The target was an acyltransferase from Aliarcobacter butzleri, or possibly one domain of it. The site was a surface of loops, where tyrosines and aliphatic side chains lay beside asparagines and glycine-rich stretches of exposed backbone.

Target sequence: MRNIGDNVHFPYGVIFTHKEISIGNNVRFGPYNTIGLVDFGNDILIGQYVHFLSGKNQHSYERKDIPINQQNGKQERIFIENDIWIGTGSIIMSNISKGTVVAAGSVVTKSFDEYSVIAGNPARVIKRR

The starting binder was a helical miniprotein of 70 residues: QQSIGEQYRELLKDYLVNGSEEDLQKLKKFFSENGFSAEDARIIISSLKQMFEDFRKDPGKLEEFLKEMQ

All structures and binding outcomes here were computed predictions, and none was measured.

The first trial, Met69Phe, decreased predicted affinity. The binder's Met69, in helix 4, had only grazed the target's Ala104 and Gly105. A rigid ring may have fitted poorly there, but the variant could not be placed reliably.

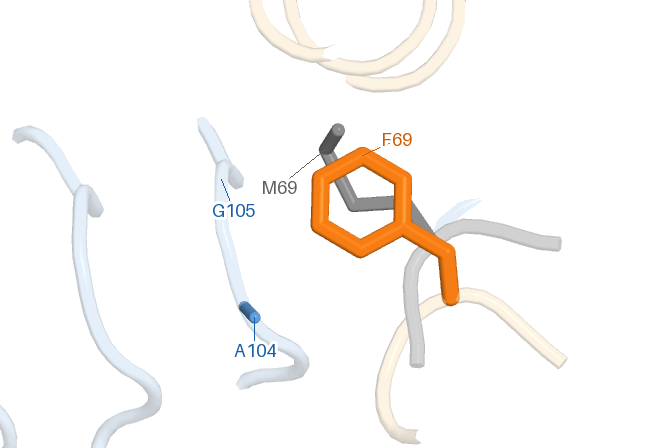
Met69Phe near the target's Ala104 and Gly105, with the old side chain gray, the new one orange and target residues blue. Each close-up shows one of several predicted models, with close polar atoms joined by dashes; a bond that most other predictions lack is treated as absent in the text.

Arg9Ala/Asp40Asn/Ile43Glu, in trial 2, was predicted to be deleterious. The binder's Arg9, in helix 1, had hydrogen-bonded to the target backbone at Ala104 and Gly105, which an alanine side chain cannot do. In helix 3, Asp40 had rested on the target's Leu53 and Ile43 on its Thr34. No dependable complex emerged, and the substitutions could not be judged separately.

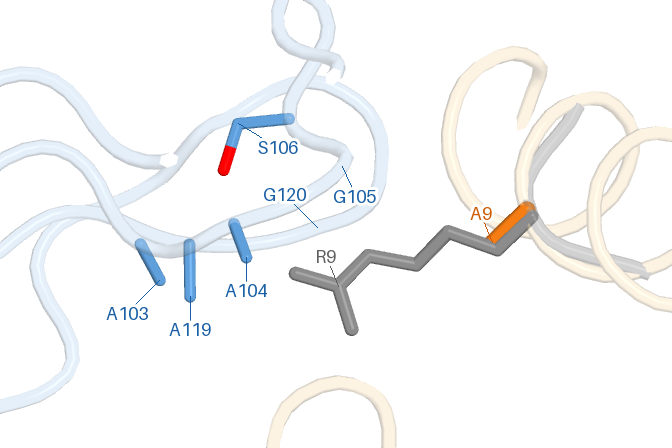
Arg9Ala laid onto the earlier pose, near the target's Ala104, Gly105 and Ser106.

With Arg9Leu/Phe55Tyr/Lys61Met in trial 3, predicted affinity fell and the binding mode became uncertain. The binder's Phe55 had only brushed the target's Tyr49, and Lys61 had no persistent partner. That left Arg9 the likeliest cause, since leucine offers bulk but no donor for backbone carbonyls.

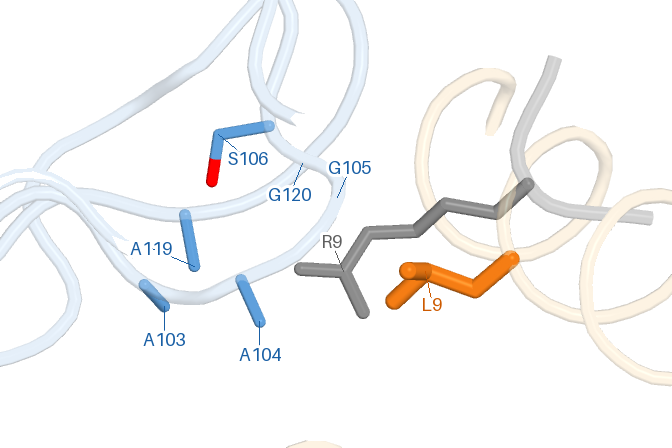
Arg9Leu beside the target's Ala104, Gly105 and Gly120.

Trial 4, Gly5Tyr/Phe36Val/Ile44Leu, lowered predicted affinity. The binder's loop residue Phe36 had covered the target's Leu53, Ile91 and Met93, a hydrophobic patch that valine is probably too short to span. Ile44 had packed against the target's His51, while Gly5 lay just within reach of its Asn121. The new contacts could not be established.

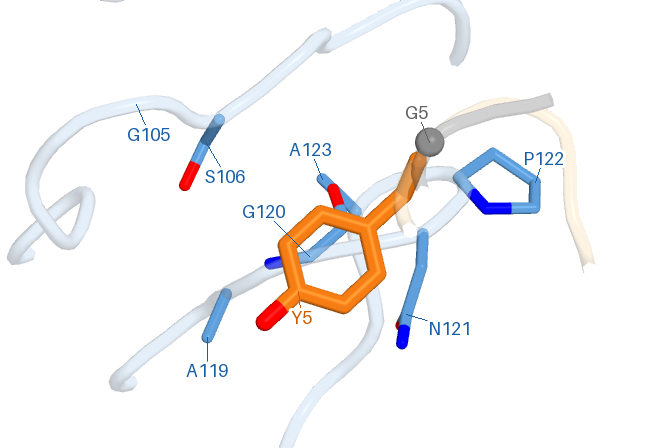
Gly5Tyr overlaid on the earlier pose, near the target's Gly120, Asn121 and Pro122.

Gly5Asn/Phe36Val/Ile44Leu, in trial 5, was likewise predicted to be deleterious, with no settled pose. A smaller, polar residue at position 5 did not rescue the shared substitutions. This cast suspicion on Val36 or Leu44, although position 5 might also have disliked both replacements.

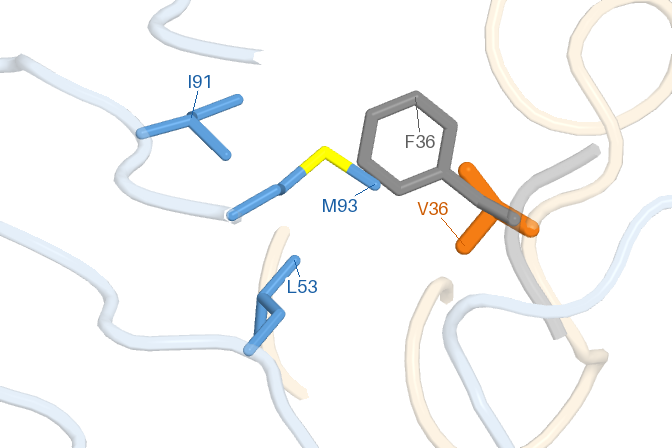
Phe36Val on the earlier pose, facing the target's Leu53, Ile91 and Met93.

In trial 6, Tyr8Leu/Phe36Tyr/Phe65Tyr reduced predicted affinity. All were aromatic contacts: besides Phe36, the binder's Tyr8 had lain on the target's Ile91 and Val107, and Phe65 on its Thr88 and Ala104. Losing a ring or burying a hydroxyl could have been costly, but there was no trustworthy structure to decide the matter.

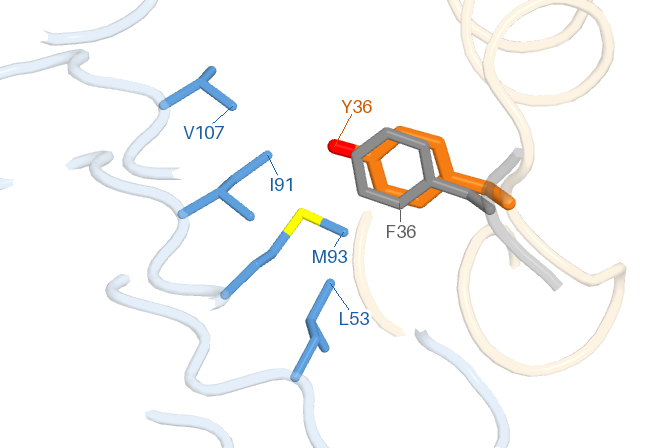
Phe36Tyr placed on the earlier pose, with the target's Leu53, Ile91, Met93 and Val107.

Trial 7, Leu48Thr, increased predicted affinity and became the best design so far. Neither side chain at this helix 3 position touched the target consistently, so direct contacts did not explain the gain. The binder's Tyr8 did acquire a hydrogen bond to the target's Gly89 backbone, suggesting that the smaller residue let the helices settle differently.

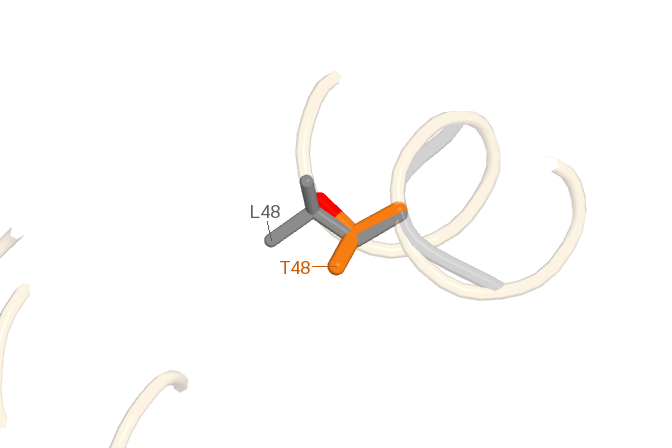
Leu48Thr, with no target residue near enough to be drawn.

On that background, trial 8 introduced Arg9Glu/Ile44Met/Asp54His, and predicted affinity decreased sharply. Glutamate could not replace the binder's Arg9 as a donor to the target's Ala104 backbone. Ile44 had been packing on the target's His51 and Ile91, and Asp54 hydrogen-bonding to its Tyr49. Any of these changes might have left the variant without a defined pose, as it was.

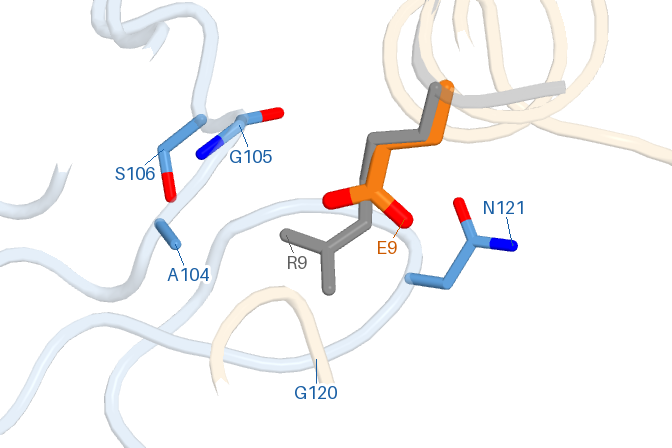
Arg9Glu superimposed on the earlier pose, near the target's Ala104, Gly105 and Asn121.

Gly5Ser/Phe52Gln/Met69Phe, in trial 9, produced a large increase in predicted affinity and was carried forward. The binder shifted, and where Met69 had rested on the target's Ala104 and Gly105, Phe69 lay across Thr88, Gly89 and Gly105. Glycines leave backbone accessible to a flat ring, which plausibly suited phenylalanine. Ser5 only skimmed the target, and position 52 remained out of steady contact.

Elsewhere, the binder's Leu12 gained packing on the target's Tyr49, Ile43 reached Thr17, and Ser47 hydrogen-bonded to the Tyr32 backbone. The binder's Tyr8 gave up its contacts with Gly89, Gly105 and Val107. Since Met69Phe alone had been deleterious in the starting design, its value apparently depended on context, and the credit belonged to the combination.

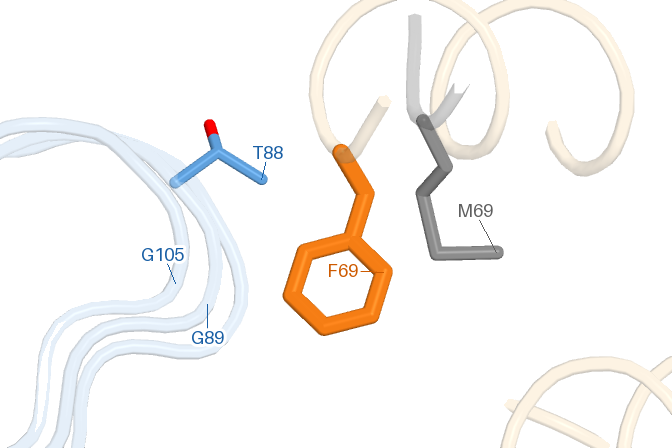
Met69Phe against the target's Thr88, Gly89 and Gly105, with the old binder laid onto the new pose.

Trial 10, Ile4Lys/Asp40Asn/Ile45Met, was predicted to be beneficial and became the best design so far. The binder's Asn40 kept the packing on the target's Leu53 and added hydrogen bonds to the Gly55 backbone and Asn57. An amide can donate as well as accept, which may have suited this loop better than a carboxylate. Lys4 packed on the target's Asn121, which Ile4 had barely reached, while position 45 stayed off the interface. The binder's Gly35 backbone also bonded to Asn57, and Tyr8 recovered Gly89 and Gly105. No substitution was isolated, and Asp40Asn had earlier belonged to a deleterious set.

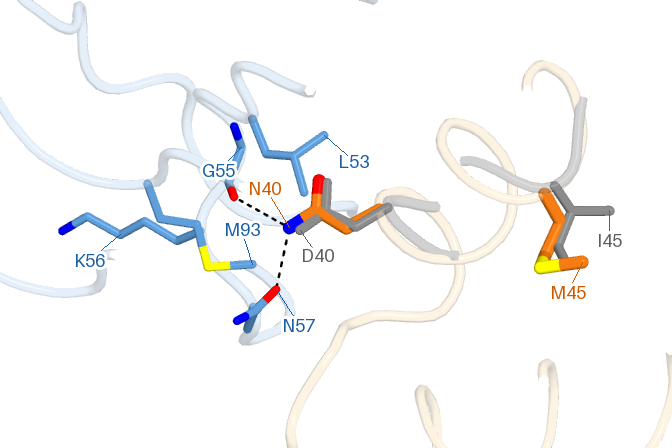
Asp40Asn and Ile45Met, with the target's Leu53, Gly55, Lys56, Asn57 and Met93.

Ile44His/Thr48Ile/Met51Val, in trial 11, was predicted to be strongly deleterious and gave no credible complex. By now the binder's Thr48 both packed against and hydrogen-bonded to the target's Tyr49, and isoleucine lacked the necessary hydroxyl. Histidine brought polarity where Ile44 had met the target's His51 and Leu53, and valine shortened the side chain lying on its Tyr32 and Tyr49. Each could have weakened the grip of helix 3.

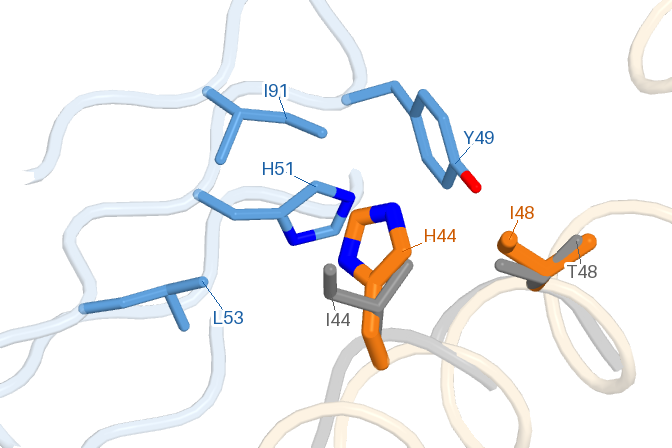
Ile44His and Thr48Ile on the earlier pose, near the target's Tyr49, His51, Leu53 and Ile91.

Trial 12, Phe36Tyr alone, was predicted to be neutral and was not kept. The ring still covered the target's Ile91 and Met93, though no longer Leu53. The binder's Tyr8 traded its Gly89 and Ile91 contacts for a hydrogen bond to Tyr49, and Lys4 left Asn121. The patch seemed to accept either ring in this background, and the Gly89 bond appeared replaceable.

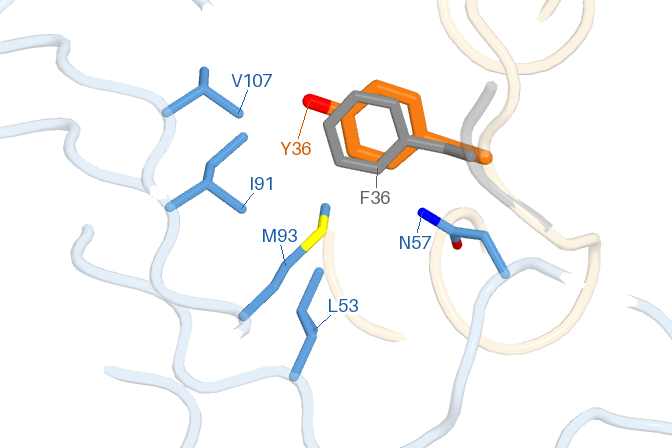
Phe36Tyr with the target's Leu53, Asn57, Ile91, Met93 and Val107.

Predicted affinity dropped steeply with Met51Glu in trial 13. The binder's methionine had packed against the target's Tyr32 and Tyr49, and the glutamate variant found no convincing pose. This single substitution suggested that those aromatic rings favored a flexible nonpolar partner over a charge that is costly to strip of water.

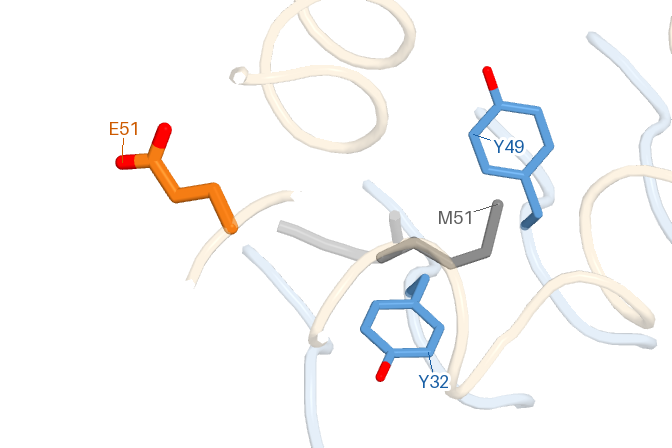
Met51Glu laid onto the earlier pose, beside the target's Tyr32 and Tyr49.

Trial 14, Phe30Trp/Ile43Glu/Phe69Leu, decreased predicted affinity. The binder's Glu43 retained the target's Thr17 but lost the Thr34 and Leu53 packing that isoleucine had supplied. Leu69 only grazed the surface that Phe69 had covered, and Tyr8 lost Gly89, Ile91 and Gly105. Position 30, in helix 2, stayed marginal to Asn121, so thinner hydrophobic packing was the likelier explanation.

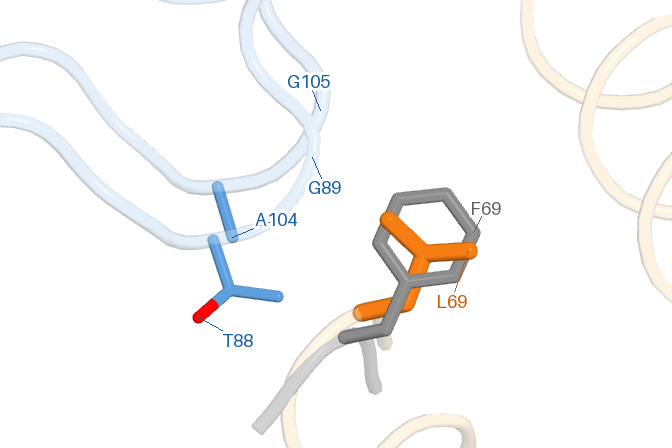
Phe69Leu near the target's Thr88, Gly89, Ala104 and Gly105.

In trial 15, Ile43Val/Phe65Glu/Phe69Tyr caused a large decrease in predicted affinity. The binder's Phe65 had packed on the target's Gln48, Tyr49 and Thr88, whereas Glu65 held no lasting contact. Tyr69 scarcely reached Thr88, and the shorter Val43 kept Thr34 and Leu53 but lost Thr17. The pose moved, breaking the bonds from the binder's Tyr8 and Arg9 to the target backbone. Making helix 4 more polar had probably loosened an anchor.

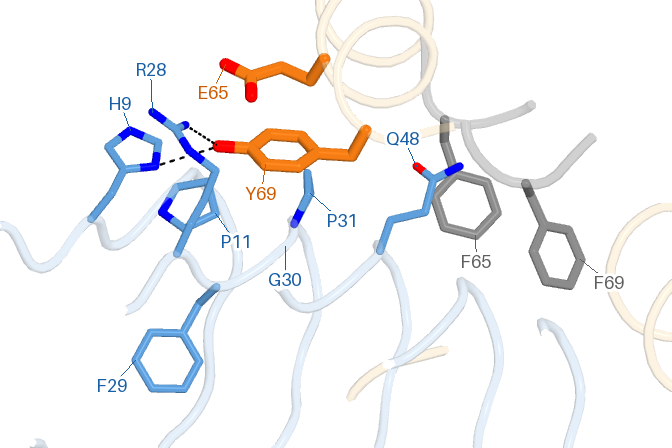
Phe69Tyr and Phe65Glu near the target's Arg28, Phe29, Pro31 and Gln48, with the old binder laid onto the new pose.

Leu12Met/Glu39His/Thr48Val, in trial 16, was predicted to be deleterious. The binder's Met12 and Val48 both preserved packing on the target's Tyr49, but valine could not keep threonine's hydrogen bond, and His39 lost the packing and bond that Glu39 had made with Asn72. Helix 1 also lost its bonds to the Gly89 and Ala104 backbone. New contacts from the binder's Ser5 to Asn121, Tyr8 to Tyr49 and Phe55 to Tyr32 apparently did not compensate.

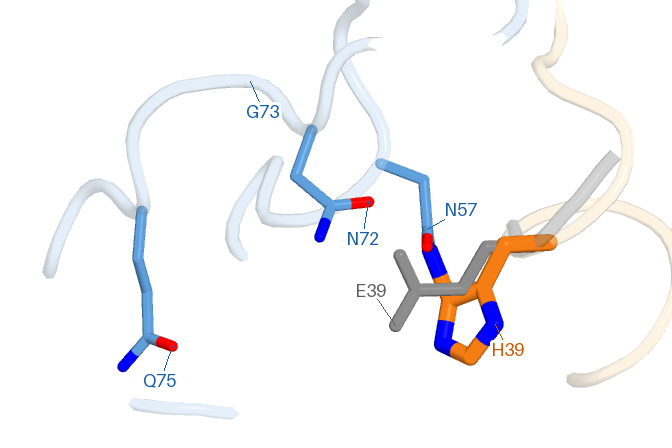
Glu39His near the target's Asn57, Asn72, Gly73 and Gln75.

Trial 17, Tyr8Phe/Asp54Asn/Glu68Gln, greatly reduced predicted affinity and left the pose unresolved. Though conservative in shape, each substitution altered a hydrogen-bonding group. The binder's Tyr8 had bonded to the target's Gly89 backbone, Asp54 to Tyr32, and Glu68 to Gln48 and Thr88. Amides are weaker acceptors than carboxylates, which may have compounded the loss of the hydroxyl.

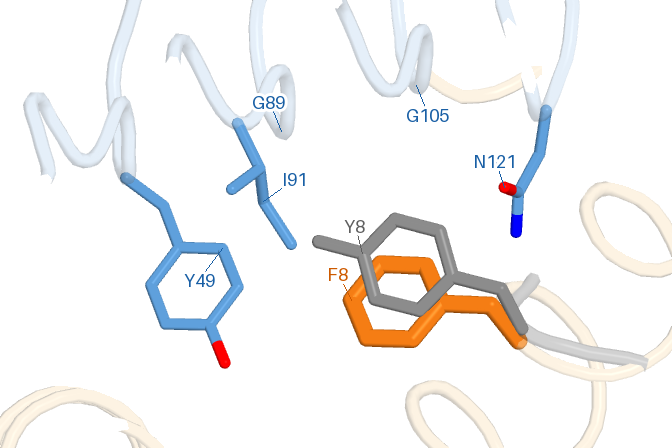
Tyr8Phe on the earlier pose, with the target's Tyr49, Gly89, Ile91 and Gly105.

The best design overall came from trial 10 and carried Ile4Lys/Gly5Ser/Asp40Asn/Ile45Met/Leu48Thr/Phe52Gln/Met69Phe. Its interface was modelled with confidence, and its predicted affinity was far above that of the starting design.

Final sequence: QQSKSEQYRELLKDYLVNGSEEDLQKLKKFFSENGFSAENARIIMSSTKQMQEDFRKDPGKLEEFLKEFQ

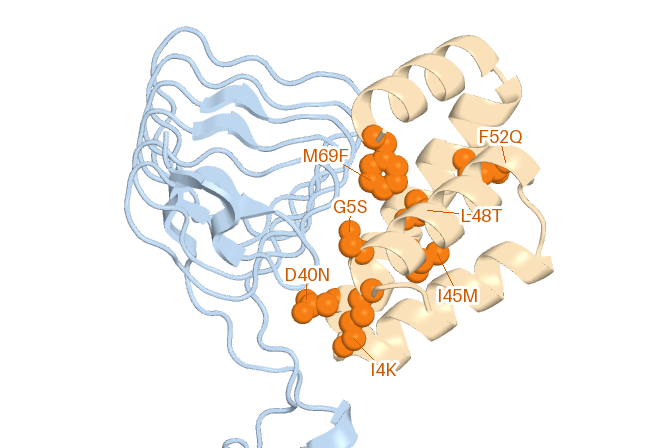
The whole final complex, with the target pale blue, the binder pale orange and side chains that differ from the start as orange spheres.

For this target, the predictions favored a nonpolar contact surface edged with hydrogen bonds. Helix 3 carried the center, with the binder's Met51 against the target's Tyr32 and Tyr49, isoleucines at 43 and 44 around its Leu53, and a small hydroxyl-bearing residue at 48 beside Tyr49. Binder position 36 suited phenylalanine or tyrosine over the target's Ile91 and Met93, and positions 65 and 69 suited phenylalanines around its Thr88, the latter only in the shifted pose.

Around these, the predictions favored the binder's Tyr8 and Arg9 facing exposed target backbone, an amide at 40 for Gly55 and Asn57, and carboxylates at 39, 54 and 68 for Asn72, Tyr32 and Gln48/Thr88, respectively. They argued most directly against a negative charge at 51. With less certainty, because the substitutions came in groups, they also disfavored acids at 43 or 65, a small residue at 36, replacing Arg9 or Ile44, and removing the polar groups at the rim.